The target is an amphi-Trp domain-containing protein from Bacillota, and the chain studied may be only one domain of it.

Target sequence: MSAKKKQVLFSSEESRSIAEIGDFLIQAGQNLKNKGFFNLIQGDRKIGIRPSEATKLELRYEVKNEARYSFEIEIEWRPGSGNAADKVGIS

The site lies mostly on one helix and a neighbouring strand. The helix offers acidic E20 and D23, greasy F24, I26 and A28, a run of amides at Q27, Q30, N31 and N34, and basic K35. The strands add F38, N39, L40, I41 and K46, and the loops R16 and G43.

The binder is a nanobody, numbered here sequentially along its chain rather than by an antibody scheme.

Starting binder sequence: DVQLVESGGGLVQPGGSLRLSCAASGRTSSIKVMGWFRQAPGKAREFVVAIGSFGIAYDAVSLEGRFTISRDNAKNTVYLQINSLRPEDTAVYYCASTVSSSLGEPVDESDFDYWGQGTLVTVSS

Computed backbone of the complex, before any changes:
């Protein structure tokens, strides 16, 4: 196991309507179901999100300081059998 | 109603690059996906690339990543960057948009509600 180094490969923080967030979930979900992956474009970068077969879904509903609510959807996986490169396509 | 206006077409040499623009107006808040199709002479209109919520991308597999879409939300405009142009890329390029939250598999023109009039890209042979 490599050291516990965190590398951020993509991040975005945007204020959007609930409807726009819903559209994202539908679109990401459609790609995951049909292709097993989805791509994100930010500026001139394209980041592929390609879960392996051994994928975990974590859901977390929290309140911070009695005032800020959050709902987190986390999809976690490891590279397959250790022979697949952990590669994010950028074109 | 949504109106789409393409620009940026023209004559280019093989190996060159070109950037097309598509400005949307009207009920732009209803748009869920915007993208590009193209139609070569004598051929059916084919899907190129599209962009959805939070930058979700749809690509035609056959185009080998030479076509990149981007978006400027402040201007309600999407762009198509075409690199390493080849004579077979000669086509009329159409901007399209849909109010549907999802597309078909494979993506085709029936998934889209509004269309521009197209812009001609000619790659010299």
């Amino acid at each position: 196991m490599s050291a516990k180094k965190k590398q951020v490969l993509f991040s975005s923080e945007e204020s959007r309507s609930i409807a726009e967030i819903g559209d994202f979930l539908i679109q990401a979900g459609q790609n995951l179901k049909n292709k097993g992956f989805f791509n994100l474009i930010q500026g001139d970068r394209k980041i592929g999100i390609r879960p392996s077969e051994a994928t975990k879904l974590e859901l977390r509903y929290e309140v911070k300081n009695e005032a800020r609510y959050s709902f987190e959807i986390e999809i976690e996986w490891r590279p397959g059998s250790g022979n697949a490169a952990d590669k994010v396509g950028i074109s | 109603d949504v109106q789409l206006v393409e620009s940026g077409g023209g004559l280019v040499q093989p190996g060159g690059s070109l950037r097309l623009s598509c400005a949307a107006s009207g009920r732009t808040s209803s748009i869920k996906v915007m993208g590009w199709f193209r139609q070569a002479p004598g051929k059916a209109r084919e899907f190129v690339v599209a962009i959805g919520s939070f930058g979700i991308a749809y690509d035609a597999v056959s185009l080998e990543g030479r076509f990149t879409i981007s978006r400027d939300n402040a201007k309600n405009t999407v762009y198509l960057q075409i690199n390493s142009l080849r004579p077979e890329d000669t086509a009329v390029y159409y901007c399209a948009s849909t109010v549907s939250s999802s597309l078909g598999e494979p993506v085709d023109e029936s998934d889209f509600d509004y269309w521009g009039q197209g812009t001609l890209v000619t790659v010299s042979s």

Everything below, structures and outcomes alike, was computed; nothing was measured, and whether any of these designs really binds is unknown. Each trial made one or two substitutions in the best design so far, called the baseline. A substitution was carried forward only if the new design was predicted to be better.

Trial 1 made the substitution K32N in CDR1. It was predicted to leave the nanobody a stronger binder, so N32 entered the baseline. K32 had packed against the target's D23 and formed a salt bridge with it, while its backbone hydrogen-bonded to Q27. N32 instead hydrogen-bonded to both D23 and Q27 through its side chain. A likely reason is that a short, polar amide suits this acid and amide pair better than a long charged chain. Contacts elsewhere shifted too: the binder's Y58 gained packing on Q27 and a hydrogen bond to Q30, while S53 lost several contacts.

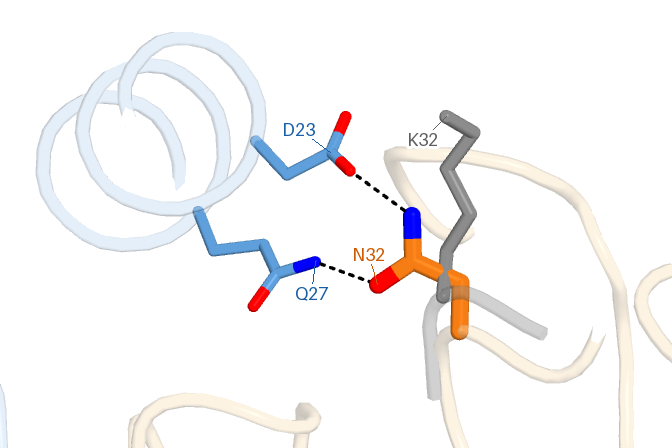
K32N, with the old side chain gray, the new one orange, and the target's D23 and Q27 blue. These views use one predicted model apiece and draw its polar contacts as dashes; a bond that most other predictions lack is treated as absent in the text.

Trial 2 made the substitution G55T in CDR2. Relative to the baseline, it was predicted to make a far poorer binder of the target, and G55 stayed. G55 paired backbone to backbone with the target's I41. For T55 the computed placement was too uncertain for its contacts to be read. Glycine has no side chain, so the added bulk may have been hard to fit beside the strand.

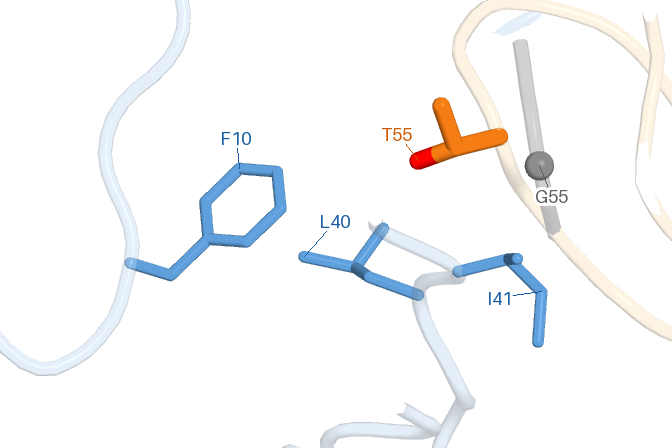
G55T near the target's F10, L40 and I41.

Trial 3 made the substitution L103T in CDR3. Predicted binding was severely impaired, and L103 stayed. The one contact seen for L103 was a hydrogen bond from its backbone to the target's Q30, and the variant gave no reliable placement to compare. Since a backbone bond does not obviously depend on the side chain, the contacts do not explain so large a loss.

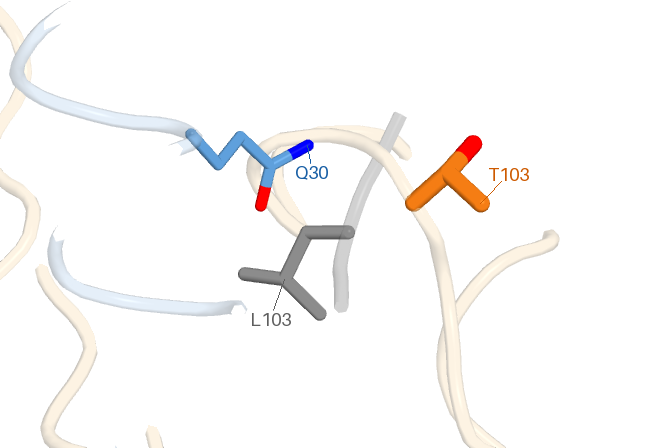
L103T, laid onto the earlier design's pose, near the target's Q30.

Trial 4 made the substitution N32T, returning to CDR1. It was predicted to leave the nanobody a weaker binder, a plain loss rather than a drastic one, and N32 stayed. N32 had hydrogen-bonded to the target's D23 and Q27; T32 made only slight contact with either. Threonine is polar but lacks the amide group, which may be why it could not replace both bonds. S53 recovered contacts with E20, D23 and F24, yet Y58 lost its packing on Q27 and its bond to Q30.

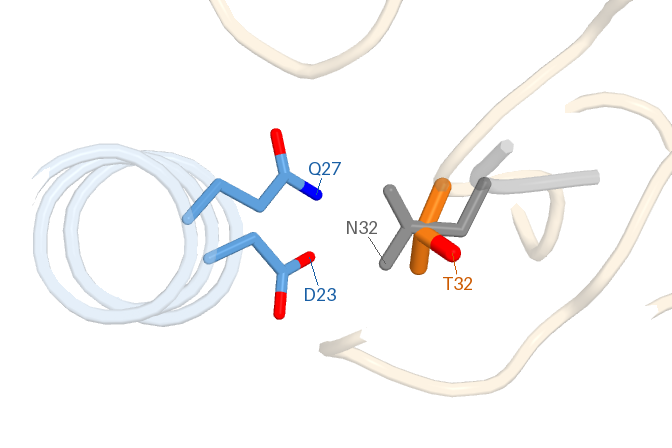
N32T beside the target's D23 and Q27.

Trial 5 made the substitution Y58I in CDR2. Relative to the baseline, it was predicted to make a far poorer binder of the target, and Y58 stayed. Y58 packed on the target's Q27, Q30 and N31 and hydrogen-bonded to Q30. No dependable contacts could be assigned to I58. Isoleucine is greasy but has neither the aromatic ring nor the hydroxyl, so it probably could not both cover these amides and bond to one.

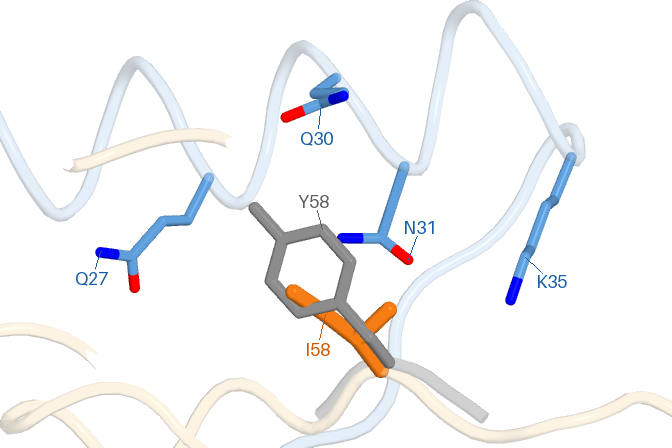
Y58I near the target's Q27, Q30, N31 and K35.

Trial 6 made the substitution S101L in CDR3. Predicted binding was severely impaired, and S101 stayed. S101 hydrogen-bonded to the target's D23, packed on I26, and bonded to Q27 through its backbone. The pose with L101 was not trustworthy enough to show what replaced these. Leucine is considerably larger than serine, and that extra bulk may be what this spot could not take.

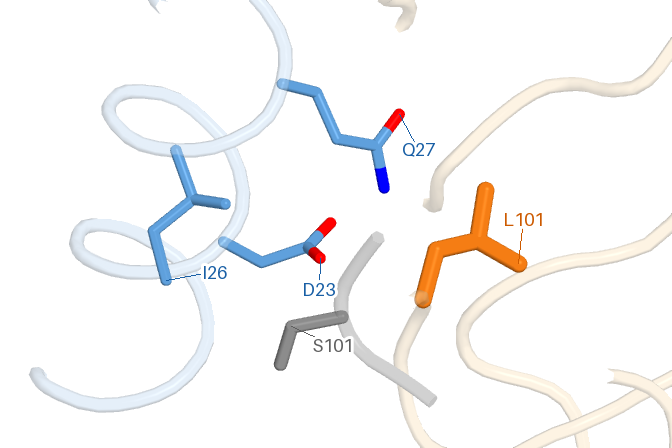
S101L near the target's D23, I26 and Q27.

Trial 7 made the substitution I56H in CDR2. It was predicted to leave the nanobody a much weaker binder, and I56 stayed. I56 packed on the target's F24, Q27, A28, F38 and L40, a largely greasy patch spanning helix and strand. H56 had no settled position in the prediction. Histidine is polar and can carry charge, so it was probably a poor match for such surroundings.

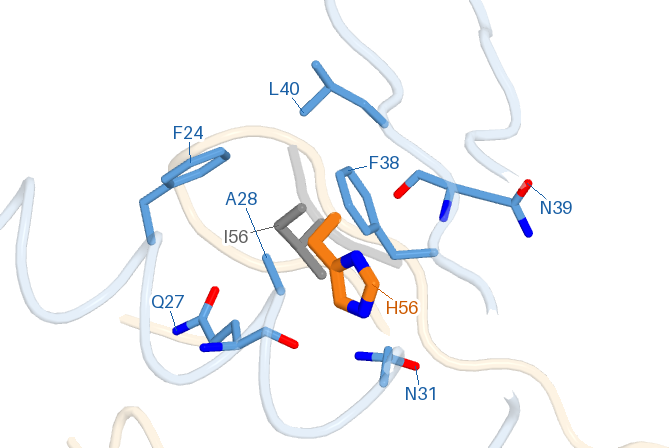
I56H, laid onto the earlier design's pose, among the target's F24, Q27, A28, N31, F38, N39 and L40.

Trial 8 made the substitution G55F, again in CDR2. Relative to the baseline, it was predicted to make a far poorer binder of the target, and G55 stayed. At stake was the same backbone pairing with the target's I41, and once more the variant's contacts could not be placed with confidence. Phenylalanine, like the threonine tried earlier, puts a side chain where there was none, so crowding remains a reasonable guess.

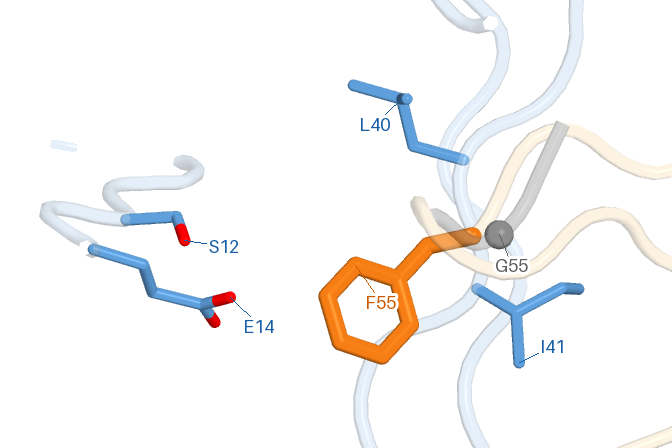
G55F near the target's S12, E14, L40 and I41.

Trial 9 made two CDR3 substitutions together, S101R + G104Y. Predicted binding was severely impaired, and both original residues stayed. S101 had its bonds to the target's D23 and Q27 and its packing on I26, while G104 made only marginal contact with Q30. Neither new residue was placed reliably. Both substitutions add a great deal of bulk, which may have disturbed the loop, but the pair cannot show which one did the harm.

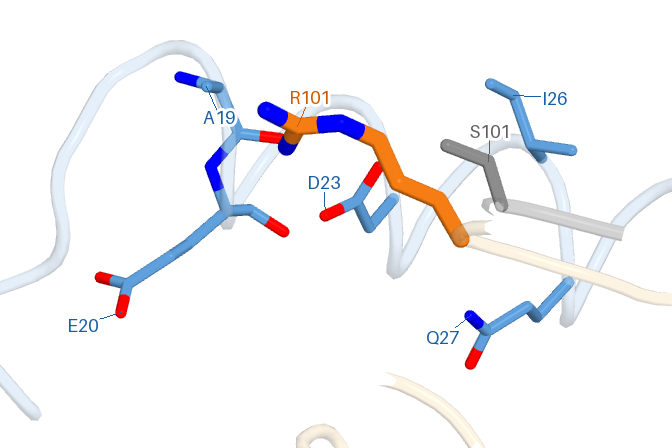
S101R, laid onto the earlier design's pose, near the target's A19, E20, D23, I26 and Q27.

Trial 10 combined A57M in CDR2 with L103N in CDR3. The pair was predicted to leave the nanobody a much weaker binder, and neither was kept. A57 paired backbone to backbone with the target's N39, and the backbone of L103 bonded to Q30. The prediction gave no firm position for M57 or N103. Methionine is much larger than alanine and asparagine is polar where leucine is greasy; either change could be to blame.

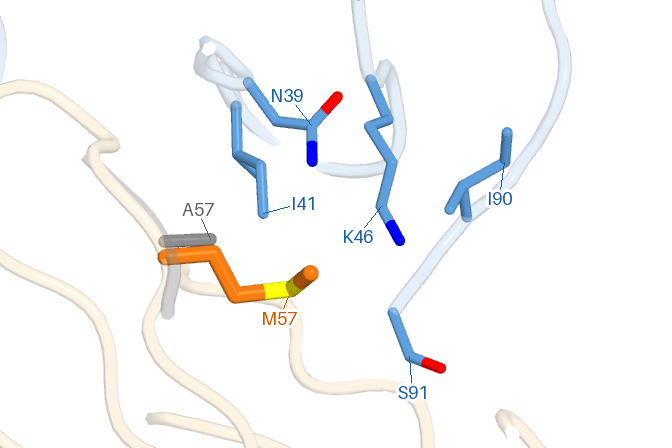
A57M near the target's N39, I41, K46, I90 and S91.

Trial 11 combined D59R in CDR2 with L103R in CDR3. Relative to the baseline, the pair was predicted to make a far poorer binder of the target, and neither was kept. D59 bonded through its backbone to the target's K35, and L103 likewise to Q30. Contacts for the two arginines could not be resolved. Exchanging an acid for a base next to a lysine invites repulsion, a plausible part of the loss, though L103R may have contributed as much or more.

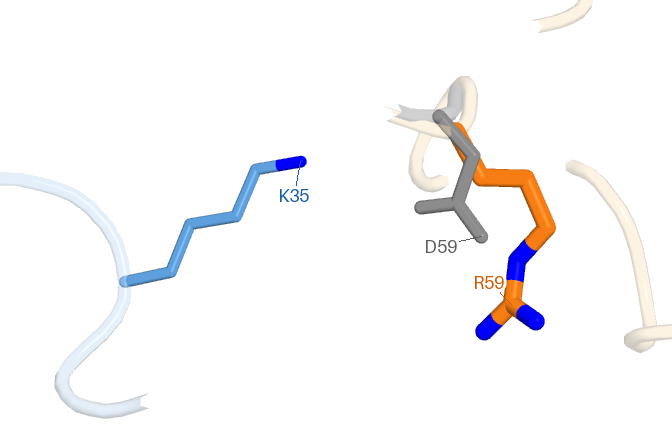
D59R, laid onto the earlier design's pose, near the target's K35.

Trial 12 made the substitution Y58P in CDR2. Predicted binding was severely impaired, and Y58 stayed. The contacts at risk were the packing on the target's Q27, Q30 and N31 and the hydrogen bond to Q30. P58 could not be located with any certainty. Proline, like isoleucine, lacks both the aromatic ring and the hydroxyl, which fits the similar outcome.

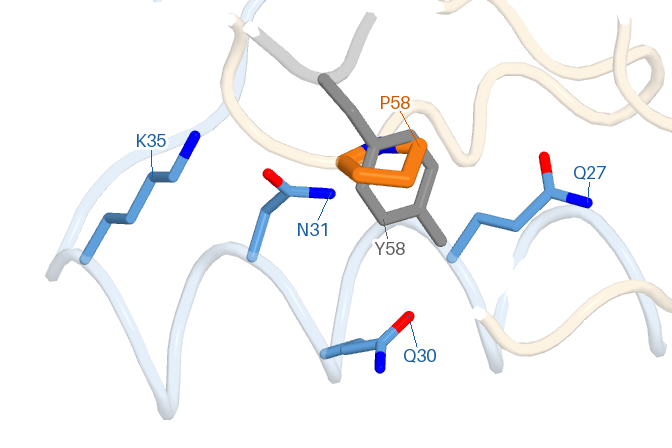
Y58P, laid onto the earlier design's pose, near the target's Q27, Q30, N31 and K35.

Trial 13 made the substitution F54M in CDR2. It was predicted to leave the nanobody a stronger binder, so M54 joined N32 in the baseline. F54 had packed on the target's R16 and F24, with a backbone hydrogen bond to Q42. M54 packed on R16, E20 and F24, while the bond to Q42 was no longer seen. Methionine is greasy like phenylalanine but more flexible, which may have helped it reach across this mixed surface.

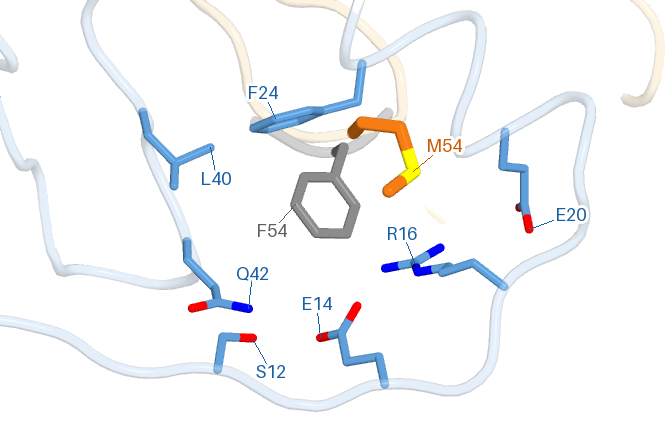
F54M near the target's S12, E14, R16, E20, F24, L40 and Q42.

Trial 14 made two neighbouring CDR3 substitutions, L103K + G104S. Relative to the baseline, the pair was predicted to make a far poorer binder of the target, and neither was kept. L103 offered its backbone bond to the target's Q30, and G104 only grazed the same residue. The new side chains had no dependable placement. The pair replaced a greasy residue with a charged one and glycine with a polar one, but the contacts do not reveal which mattered.

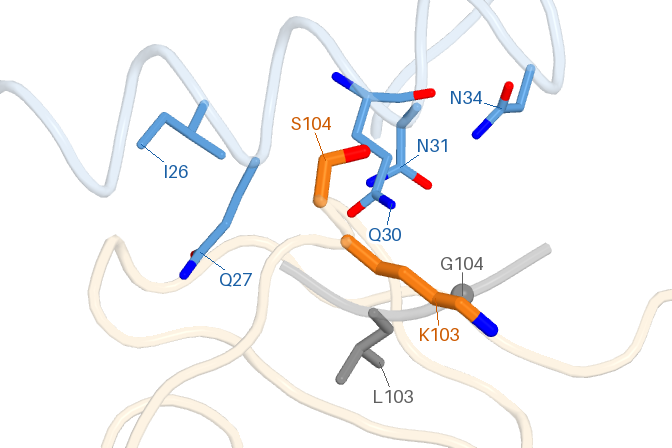
L103K + G104S, laid onto the earlier design's pose, near the target's I26, Q27, Q30, N31 and N34.

Trial 15 made the substitution M54G in CDR2. Predicted binding was severely impaired, and M54 stayed. M54 packed on the target's R16, E20 and F24. Glycine has no side chain with which to do so, and the variant's pose was too uncertain to show any substitute contact. Losing that greasy cover is the simplest explanation.

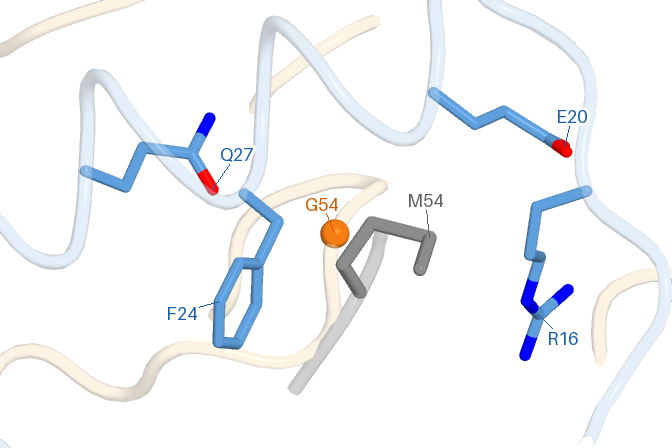
M54G near the target's R16, E20, F24 and Q27.

Trial 16 made the substitution S101P in CDR3. It was predicted to leave the nanobody an about equally good binder, and with no gain to carry forward, S101 stayed. P101 lost the hydrogen bond to the target's D23 but kept the packing on I26 and the backbone bond to Q27. Proline is still fairly small, so it may fit where leucine did not, and the bond to D23 seems to have counted for little.

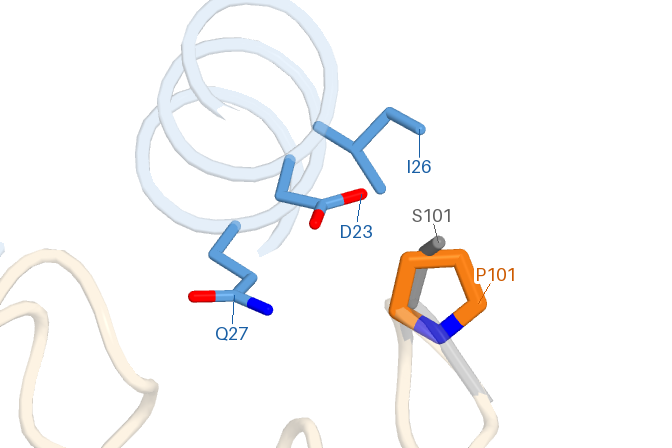
S101P near the target's D23, I26 and Q27.

Trial 17 combined V33I in CDR1 with E105F in CDR3. Relative to the baseline, the pair was predicted to make a better binder of the target, and both were carried forward. V33 had hardly met the target's Q27, whereas I33 packed on it. E105 had packed on N34 alone, whereas F105 packed on Q30, N31, N34 and K35. The broad aromatic ring probably covers more of the helix than the acid did, but the two substitutions were never separated, so the gain belongs to the pair.

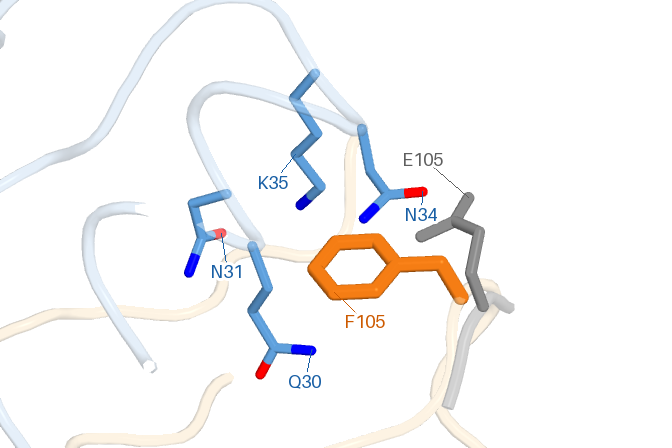
E105F near the target's Q30, N31, N34 and K35.

That was the last trial, and its design was the overall best: the start plus K32N, V33I, F54M and E105F. It was predicted to be a far better binder than the start, with moderate confidence in its interface.

Final binder sequence: DVQLVESGGGLVQPGGSLRLSCAASGRTSSINIMGWFRQAPGKAREFVVAIGSMGIAYDAVSLEGRFTISRDNAKNTVYLQINSLRPEDTAVYYCASTVSSSLGFPVDESDFDYWGQGTLVTVSS

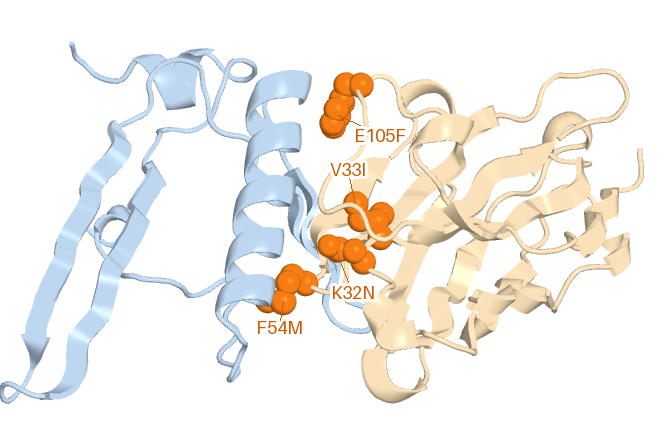
The final complex, with the target pale blue, the binder pale orange, and the side chains that differ from the start shown as orange spheres.

The predictions favor a binder that lays CDR2 across the target's helix and strand while CDR1 and CDR3 hold the helix. At 32, they favor asparagine, facing D23 and Q27, over lysine or threonine. At 54, a greasy side chain is needed over R16, E20 and F24, with methionine ahead of phenylalanine and glycine far behind. Position 55 should stay glycine beside I41, since both larger residues tried there did badly. Position 56 wants a greasy residue such as isoleucine against F24, A28 and F38, not histidine. Position 58 wants tyrosine, whose ring and hydroxyl both meet the amides of the helix.

In CDR3, position 101 favors something small, serine or proline; leucine did badly alone, and arginine did badly alongside G104Y. Leucine at 103 is best left alone: threonine failed by itself, and asparagine, arginine and lysine failed in pairs, though the contacts do not say why. Some advice must stay tentative. A57, D59 and G104 were changed only together with other residues, so keeping them is the cautious choice rather than a demonstrated need. Isoleucine at 33 and phenylalanine at 105 are favored as a pair, with their separate shares unknown. Broadly, the things to avoid are bulk where the binder's backbone runs close to the strand, polar groups against the greasy patch, and the loss of side chains that cover the helix.